Student: The target is a bacterial DUF427 domain-containing protein: MTQGHTITIDKSGERVRVVRDGQILAESDRALVLRETGCPPRYYLPPEDVRLDLLAASDTHTHCPFKGTASYWSLPGAADLAWAYPDPKPGVAEIKDHLCFYDVEVF

The starting design is a nanobody: EVKLVESGGGLVQPGGSLRLSCAASGSISSFAYVGWYRQTPGKQRDLVADINIYGGTDYGDSVKGRFTISRDNTKNTVYLQMNSLKPEDTAVYYCYGYKDDPNIYWGQGTQVTVSS

Structure prediction before any mutation:
Amino acid sequence: MTQGHTITIDKSGERVRVVRDGQILAESDRALVLRETGCPPRYYLPPEDVRLDLLAASDTHTHCPFKGTASYWSLPGAADLAWAYPDPKPGVAEIKDHLCFYDVEVF
Amino acid sequence: EVKLVESGGGLVQPGGSLRLSCAASGSISSFAYVGWYRQTPGKQRDLVADINIYGGTDYGDSVKGRFTISRDNTKNTVYLQMNSLKPEDTAVYYCYGYKDDPNIYWGQGTQVTVSS
Repeated sequence: MTQGHTITIDKSGERVRVVRDGQILAESDRALVLRETGCPPRYYLPPEDVRLDLLAASDTHTHCPFKGTASYWSLPGAADLAWAYPDPKPGVAEIKDHLCFYDVEVF
Repeated sequence: EVKLVESGGGLVQPGGSLRLSCAASGSISSFAYVGWYRQTPGKQRDLVADINIYGGTDYGDSVKGRFTISRDNTKNTVYLQMNSLKPEDTAVYYCYGYKDDPNIYWGQGTQVTVSS
């Protein structure tokens, strides 16, 4: 997708925290904000700021023509709550291996 | 989860027309994009047409002026009117719906064959 679909990626400048059931899964001052035509913003976190030791890799994969193939992570009771693009399309290369969660707190 | 089912494919002579439909099992009114990609064996899927939530459309260069995309949110259906068909339009056509990152849905595909 090239025309009519706009993706921008910028450094957030905000503190982003992911909390579930009282547990901090991620917290970062280095989030990237991905903004997309018709979509809410998504916060992409460096993997070193994510408690990957608490998450289980999922067999789920989805194929986006704009960003590439997403890989997913789960918790018990929260399937596929996080995703990343390990081999993103060139236009979004900046988010490589960054993890995104559905629900984040932004400060 | 939204399921997408394509229909309207088939065999048509060069210069002919087909209308593809894509029925969704759930609401597509909030989807950022809905549309069509096509694929020939051994190649990646190429954009045919899509329409965003604001009504803006995009078309692949080879189909511009010949194909028209539309959506009917009350019927949860996406249409592709294909006119002036050429042999190079022969492909499997996939409906897609992009709700928001990372939520993308693909149909199973419908074959369109343009041959004399």

How does it sit?

Tutor: Its CDR3 makes most of the contacts. Binder Y98, D100 and D101 meet target E36, R42 and K67, while P102 rests against aromatic side chains. Binder I104 and framework residues Y37 and W106 cover target H63 to P65. CDR1 and CDR2 reach the target's N-terminus and its loop at T37 and G38. Numbering is sequential along each chain, not an antibody scheme. All structures and outcomes here are computed predictions, and real binding may differ.

Student: What does I104->V do?

Tutor: Binder I104 lies against target H63, C64 and P65. The design ranks better and becomes the current lead. Valine keeps H63 and C64, binder Y96 now touches P65, and binder Y54 leaves target T37. The shorter side chain may let CDR3 settle more comfortably.

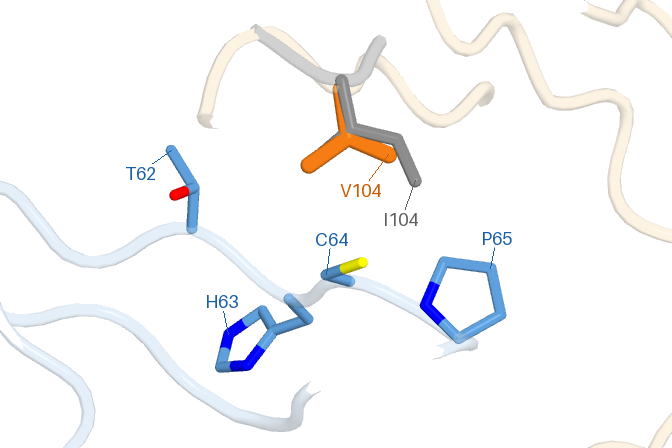
I104->V is shown beside target H63, C64 and P65, with the old side chain gray, the new one orange and target residues blue. Here and below, any dashes link polar atoms that lie close in one sampled model; the text counts only contacts that most of the models share.

Student: And D58->E/D101->S?

Tutor: Binder D58 touches target T2 and hydrogen-bonds to the Q3 backbone. D101 forms a salt bridge with target K67 and hydrogen bonds with Y44 and Y85. The pair ranks far worse, with no reliable pose. Serine probably cannot replace that carboxylate network, though either substitution could be responsible.

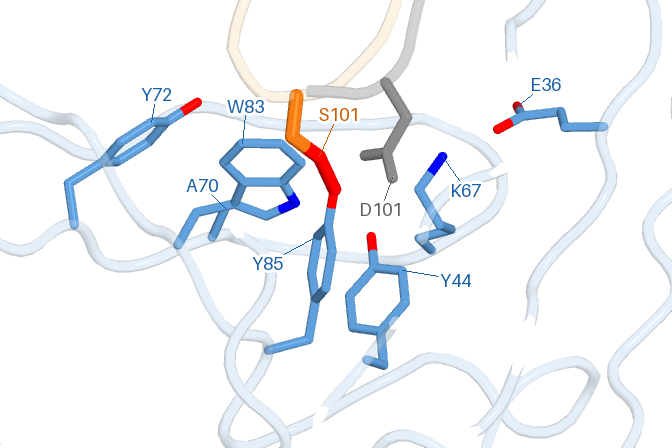
D101->S is shown with target Y44, K67 and Y85.

Student: What about Y96->E/Y98->F?

Tutor: Binder Y96 rests on target P65, while Y98 hydrogen-bonds to E36 and K67 and touches C39, C64 and F66. This is predicted to be strongly deleterious. The binder's placement becomes uncertain. A charge beside the nonpolar proline may be costly, but this design alone cannot separate the substitutions.

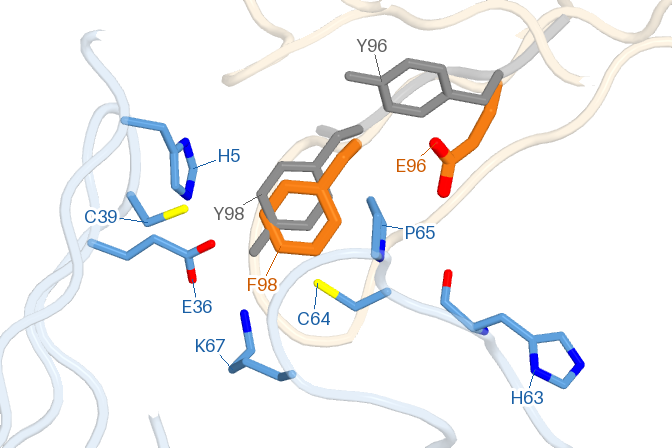
Y96->E/Y98->F is shown near target E36, P65 and K67.

Student: How does D101->R fare?

Tutor: Besides its polar bonds, binder D101 lies against target R42 and W83, close to the like-charged E36. Arginine ranks far worse, and no dependable complex emerges. A long, positive side chain plausibly crowds the site and repels R42 and K67, outweighing any attraction to E36.

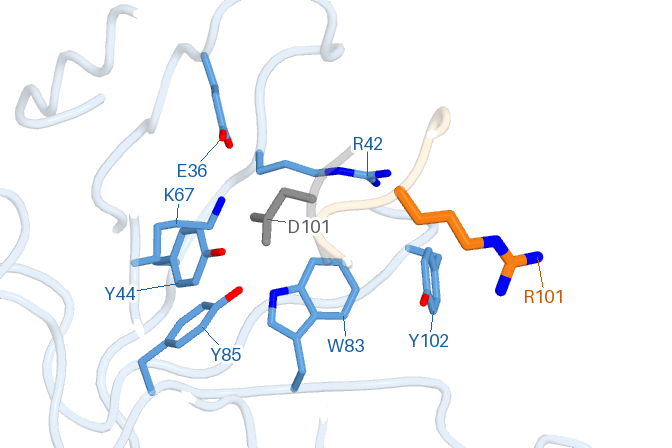
D101->R is shown among target E36, R42, K67 and W83.

Student: And D58->S/D101->P?

Tutor: Binder D58 holds the target's Q3 backbone, and D101 uses its own backbone to hydrogen-bond to target R42. The design ranks far worse, without a trustworthy pose. Proline removes the carboxylate and may distort the loop, although serine's share is unknown.

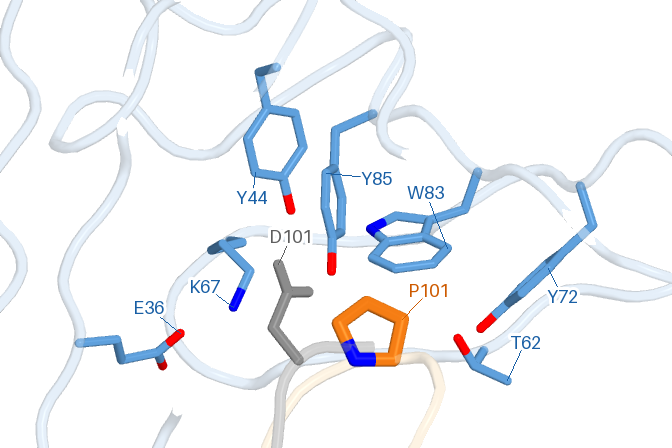
D101->P is shown near target Y44, K67 and Y85.

Student: What happens with Y98->F alone?

Tutor: Binder Y98 hydrogen-bonds to target E36 and K67. Removing its hydroxyl is predicted to be neutral, so the current lead stays. Those bonds go, as do binder D100's salt bridge and Y96's contact with target P65, but the ring retains target C39, C64 and F66 and adds H5. Ring packing seems to matter more than the hydroxyl, which points to Y96->E as the likelier problem in the earlier pair.

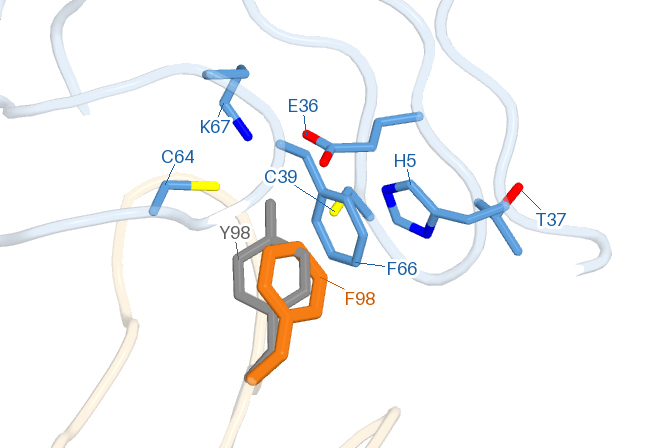
Y98->F is shown with target H5, E36, C39, C64 and F66.

Student: And D101->Y?

Tutor: Binder D101 links target Y44, Y85 and K67. Tyrosine is predicted to be strongly deleterious, leaving the pose unresolved. Its bulky, neutral ring presumably cannot stand in for a compact negative group.

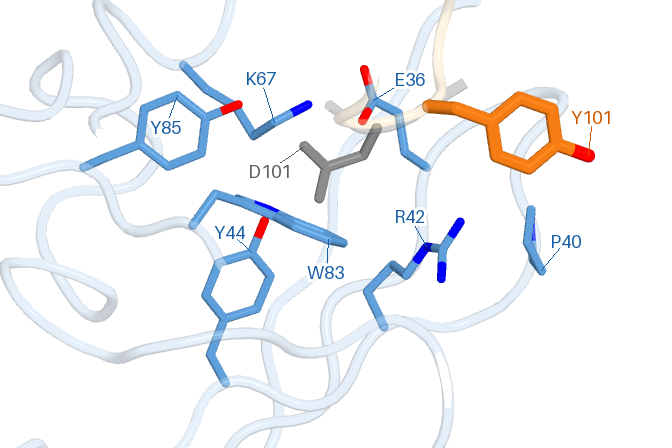
D101->Y is shown among target R42, Y44, K67 and Y85.

Student: What does D50->T change?

Tutor: Binder D50, in CDR2, touches and hydrogen-bonds to target T2. The design ranks far worse. Threonine makes no lasting target contact, suggesting that aspartate helps secure the target's N-terminus.

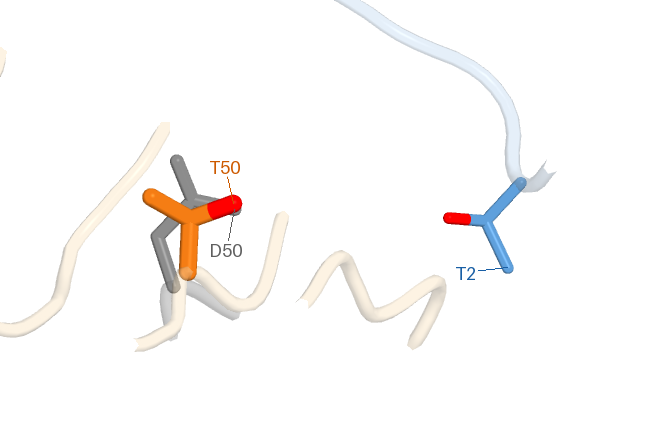
D50->T is shown beside target T2.

Student: How about P102->F/V104->R?

Tutor: Binder P102 nestles against target Y72, W83 and Y102, and V104 against H63 and C64. Together the substitutions rank far worse, with no credible placement. Both add bulk where compact residues fit, so either could cause crowding.

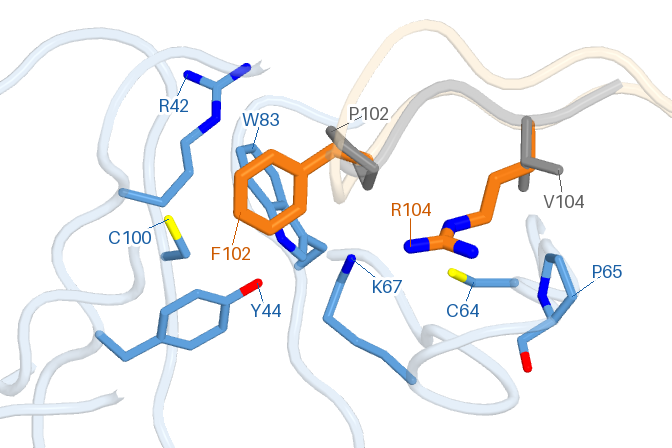
P102->F/V104->R is laid onto the earlier design's pose near target C64, P65 and W83.

Student: And Y33->I/V34->M?

Tutor: In CDR1, Y33 touches target T2, H5 and F66 and hydrogen-bonds to H5, while V34 has no stable target contact. The pair is predicted to be beneficial and joins V104 in the current lead. Isoleucine keeps the packing with H5 and F66, and methionine stays off the target. Binder N52 now bonds to the target's Q3 backbone, as D58 moves to that of M1. The N-terminus may fit better this way, but neither substitution can be credited alone.

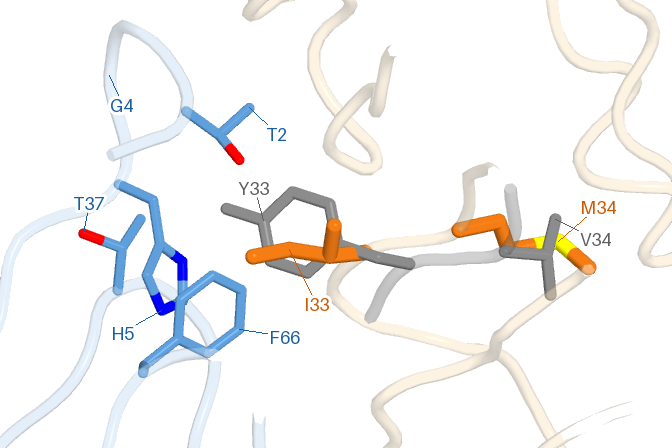
Y33->I/V34->M is shown near target T2, H5 and F66.

Student: What about D50->V/D100->Y?

Tutor: Binder D50 touches target T2, while D100 lies on C39 and P40 and forms a salt bridge with R42. This ranks far worse than the current lead. Valine only grazes T2 and F66, and tyrosine keeps C39 and P40 without the salt bridge. Both losses could contribute, and D50->T already suggests that position 50 is sensitive.

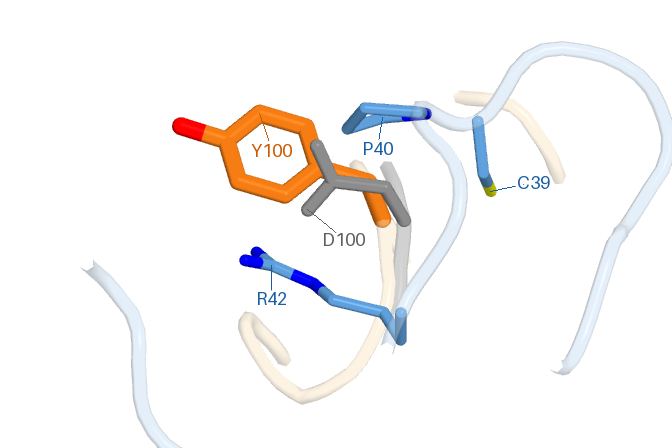
D100->Y is shown with target C39, P40 and R42.

Student: And I33->Y/D101->S?

Tutor: Binder I33 contacts target H5 and F66, and D101 bonds to R42, Y44 and Y85. The combination is predicted to be strongly deleterious, and its pose is unreliable. Earlier leads accommodate Y33, so losing the aspartate is the more probable cause.

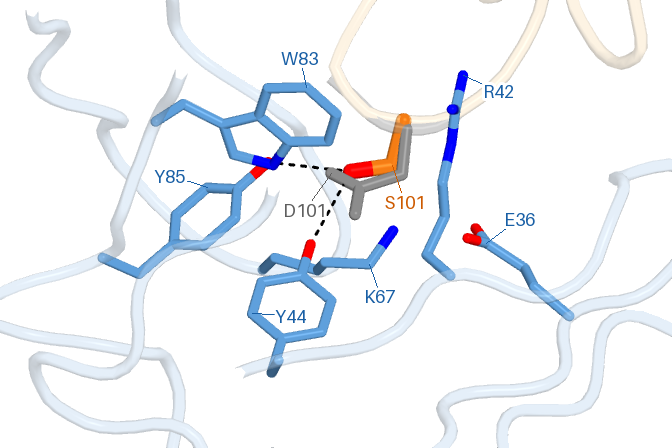
D101->S is shown among target R42, Y44, W83 and Y85.

Student: How does P102->V compare?

Tutor: Binder P102 sits against the rings of target Y72, W83 and Y102. Valine ranks far worse. It keeps Y72 and W83 but loses Y102. Neighboring D101 gains salt bridges with target R42 and K67, yet loses its backbone bond to R42 and approaches E36. Proline's rigid ring probably holds CDR3 in a suitable shape.

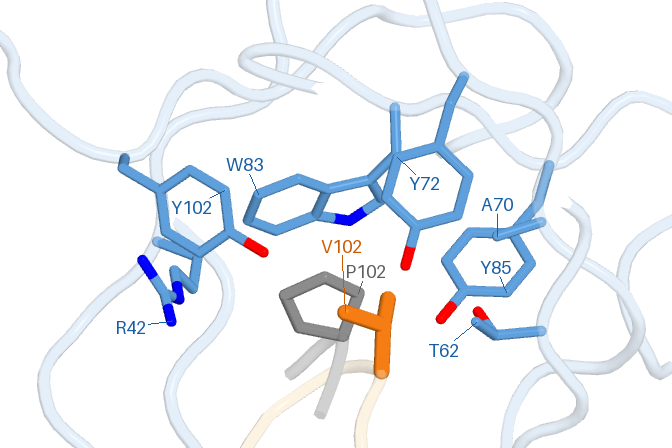
P102->V is shown against target Y72, W83 and Y102.

Student: What about Y96->F/D100->W?

Tutor: Binder Y96 covers target P65 and F66, and D100 pairs with R42. The design ranks worse. Phenylalanine preserves its contacts, whereas tryptophan touches P40 and R42 and bonds to the P40 backbone, giving up C39 and the salt bridge. The lost charge pair is a plausible cause, though it is not isolated.

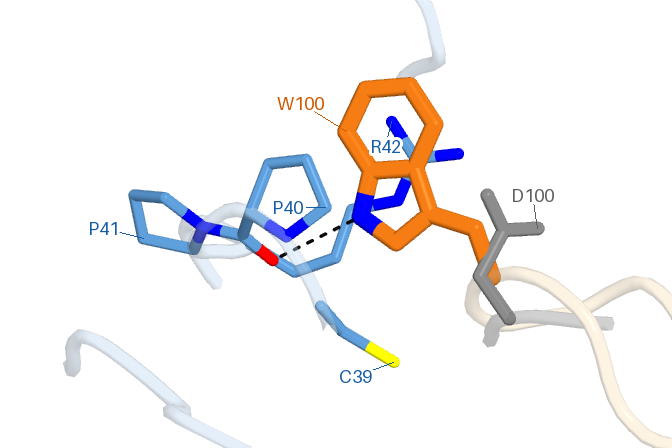
D100->W is shown beside target C39, P40 and R42.

Student: And I53->R/G56->I?

Tutor: In CDR2, I53 has no persistent target contact, and G56 only brushes target T2 and Q3. This design ranks better and becomes the current lead. Arginine hydrogen-bonds to the target's G38 backbone, and isoleucine rests on G4. Binder N52 shifts its bond to the G4 backbone, and D58 returns to Q3. Glycines leave backbone accessible, which longer side chains may exploit, although the two contributions cannot be separated.

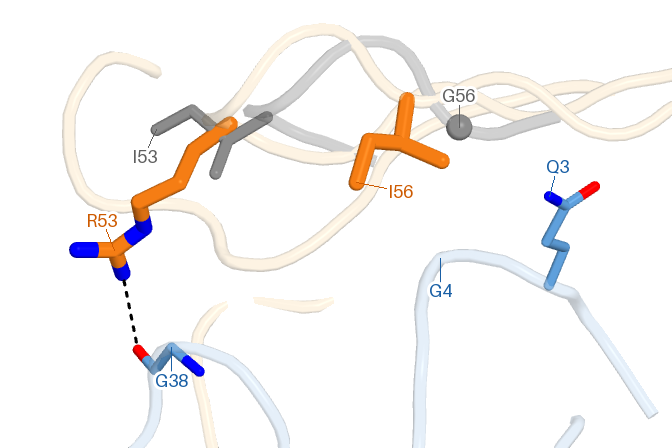
I53->R/G56->I is shown with target Q3, G4 and G38.

Student: What does D58->T/Y96->N do?

Tutor: Binder D58 contacts target T2 and Q3, and Y96 lies over P65 and F66. The prediction is strongly deleterious, with no convincing pose. Losing the aromatic cover, the bond to Q3, or both could explain it.

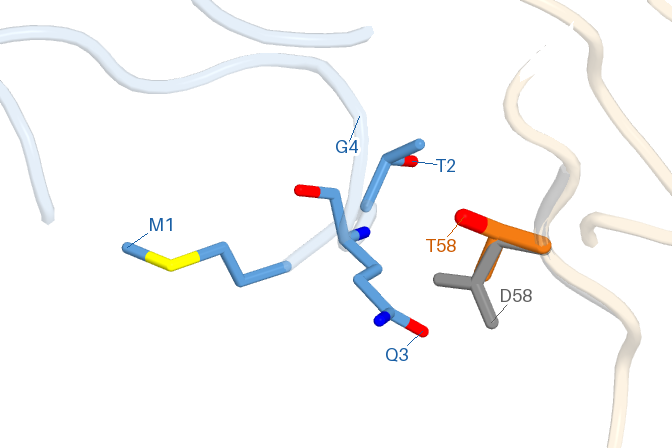
D58->T is laid onto the earlier design's pose near target M1, T2, Q3 and G4.

Student: Which design is best overall?

Tutor: The one carrying Y33->I/V34->M/I53->R/G56->I/I104->V ranks far better than the start and has a confidently predicted interface. Its sequence is: EVKLVESGGGLVQPGGSLRLSCAASGSISSFAIMGWYRQTPGKQRDLVADINRYGITDYGDSVKGRFTISRDNTKNTVYLQMNSLKPEDTAVYYCYGYKDDPNVYWGQGTQVTVSS

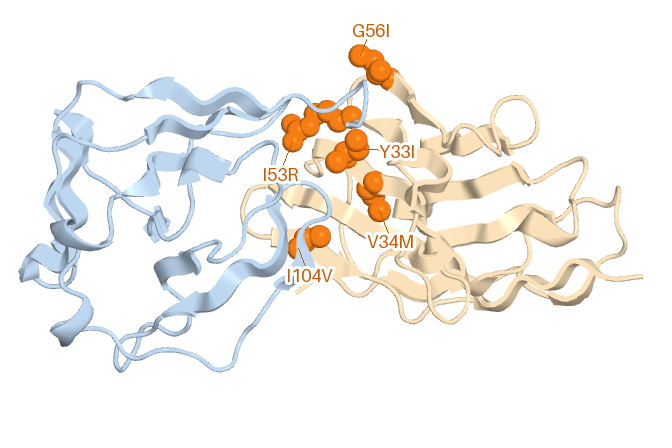
The final complex is shown with the target pale blue, the binder pale orange and side chains that differ from the start as orange spheres.

Student: What does this target want from a binder?

Tutor: The predictions favor a CDR3 built around D101, a compact acid meeting target Y44, K67 and Y85, and P102, a rigid residue against the aromatic cluster. They favor rings at binder 96 and 98 around target P65 and F66, with the hydroxyl at 98 optional, a small hydrophobic residue at 104, and probably an acid at 100 facing target R42.

Elsewhere they favor binder D50 beside target T2. Paired substitutions give more tentative support to I33 with M34, to R53 with I56 reaching the target's glycines, and to keeping D58. They argue against bulk or positive charge at 101, replacing P102 or D50, and exchanging the ring at 96 for a small polar or acidic side chain.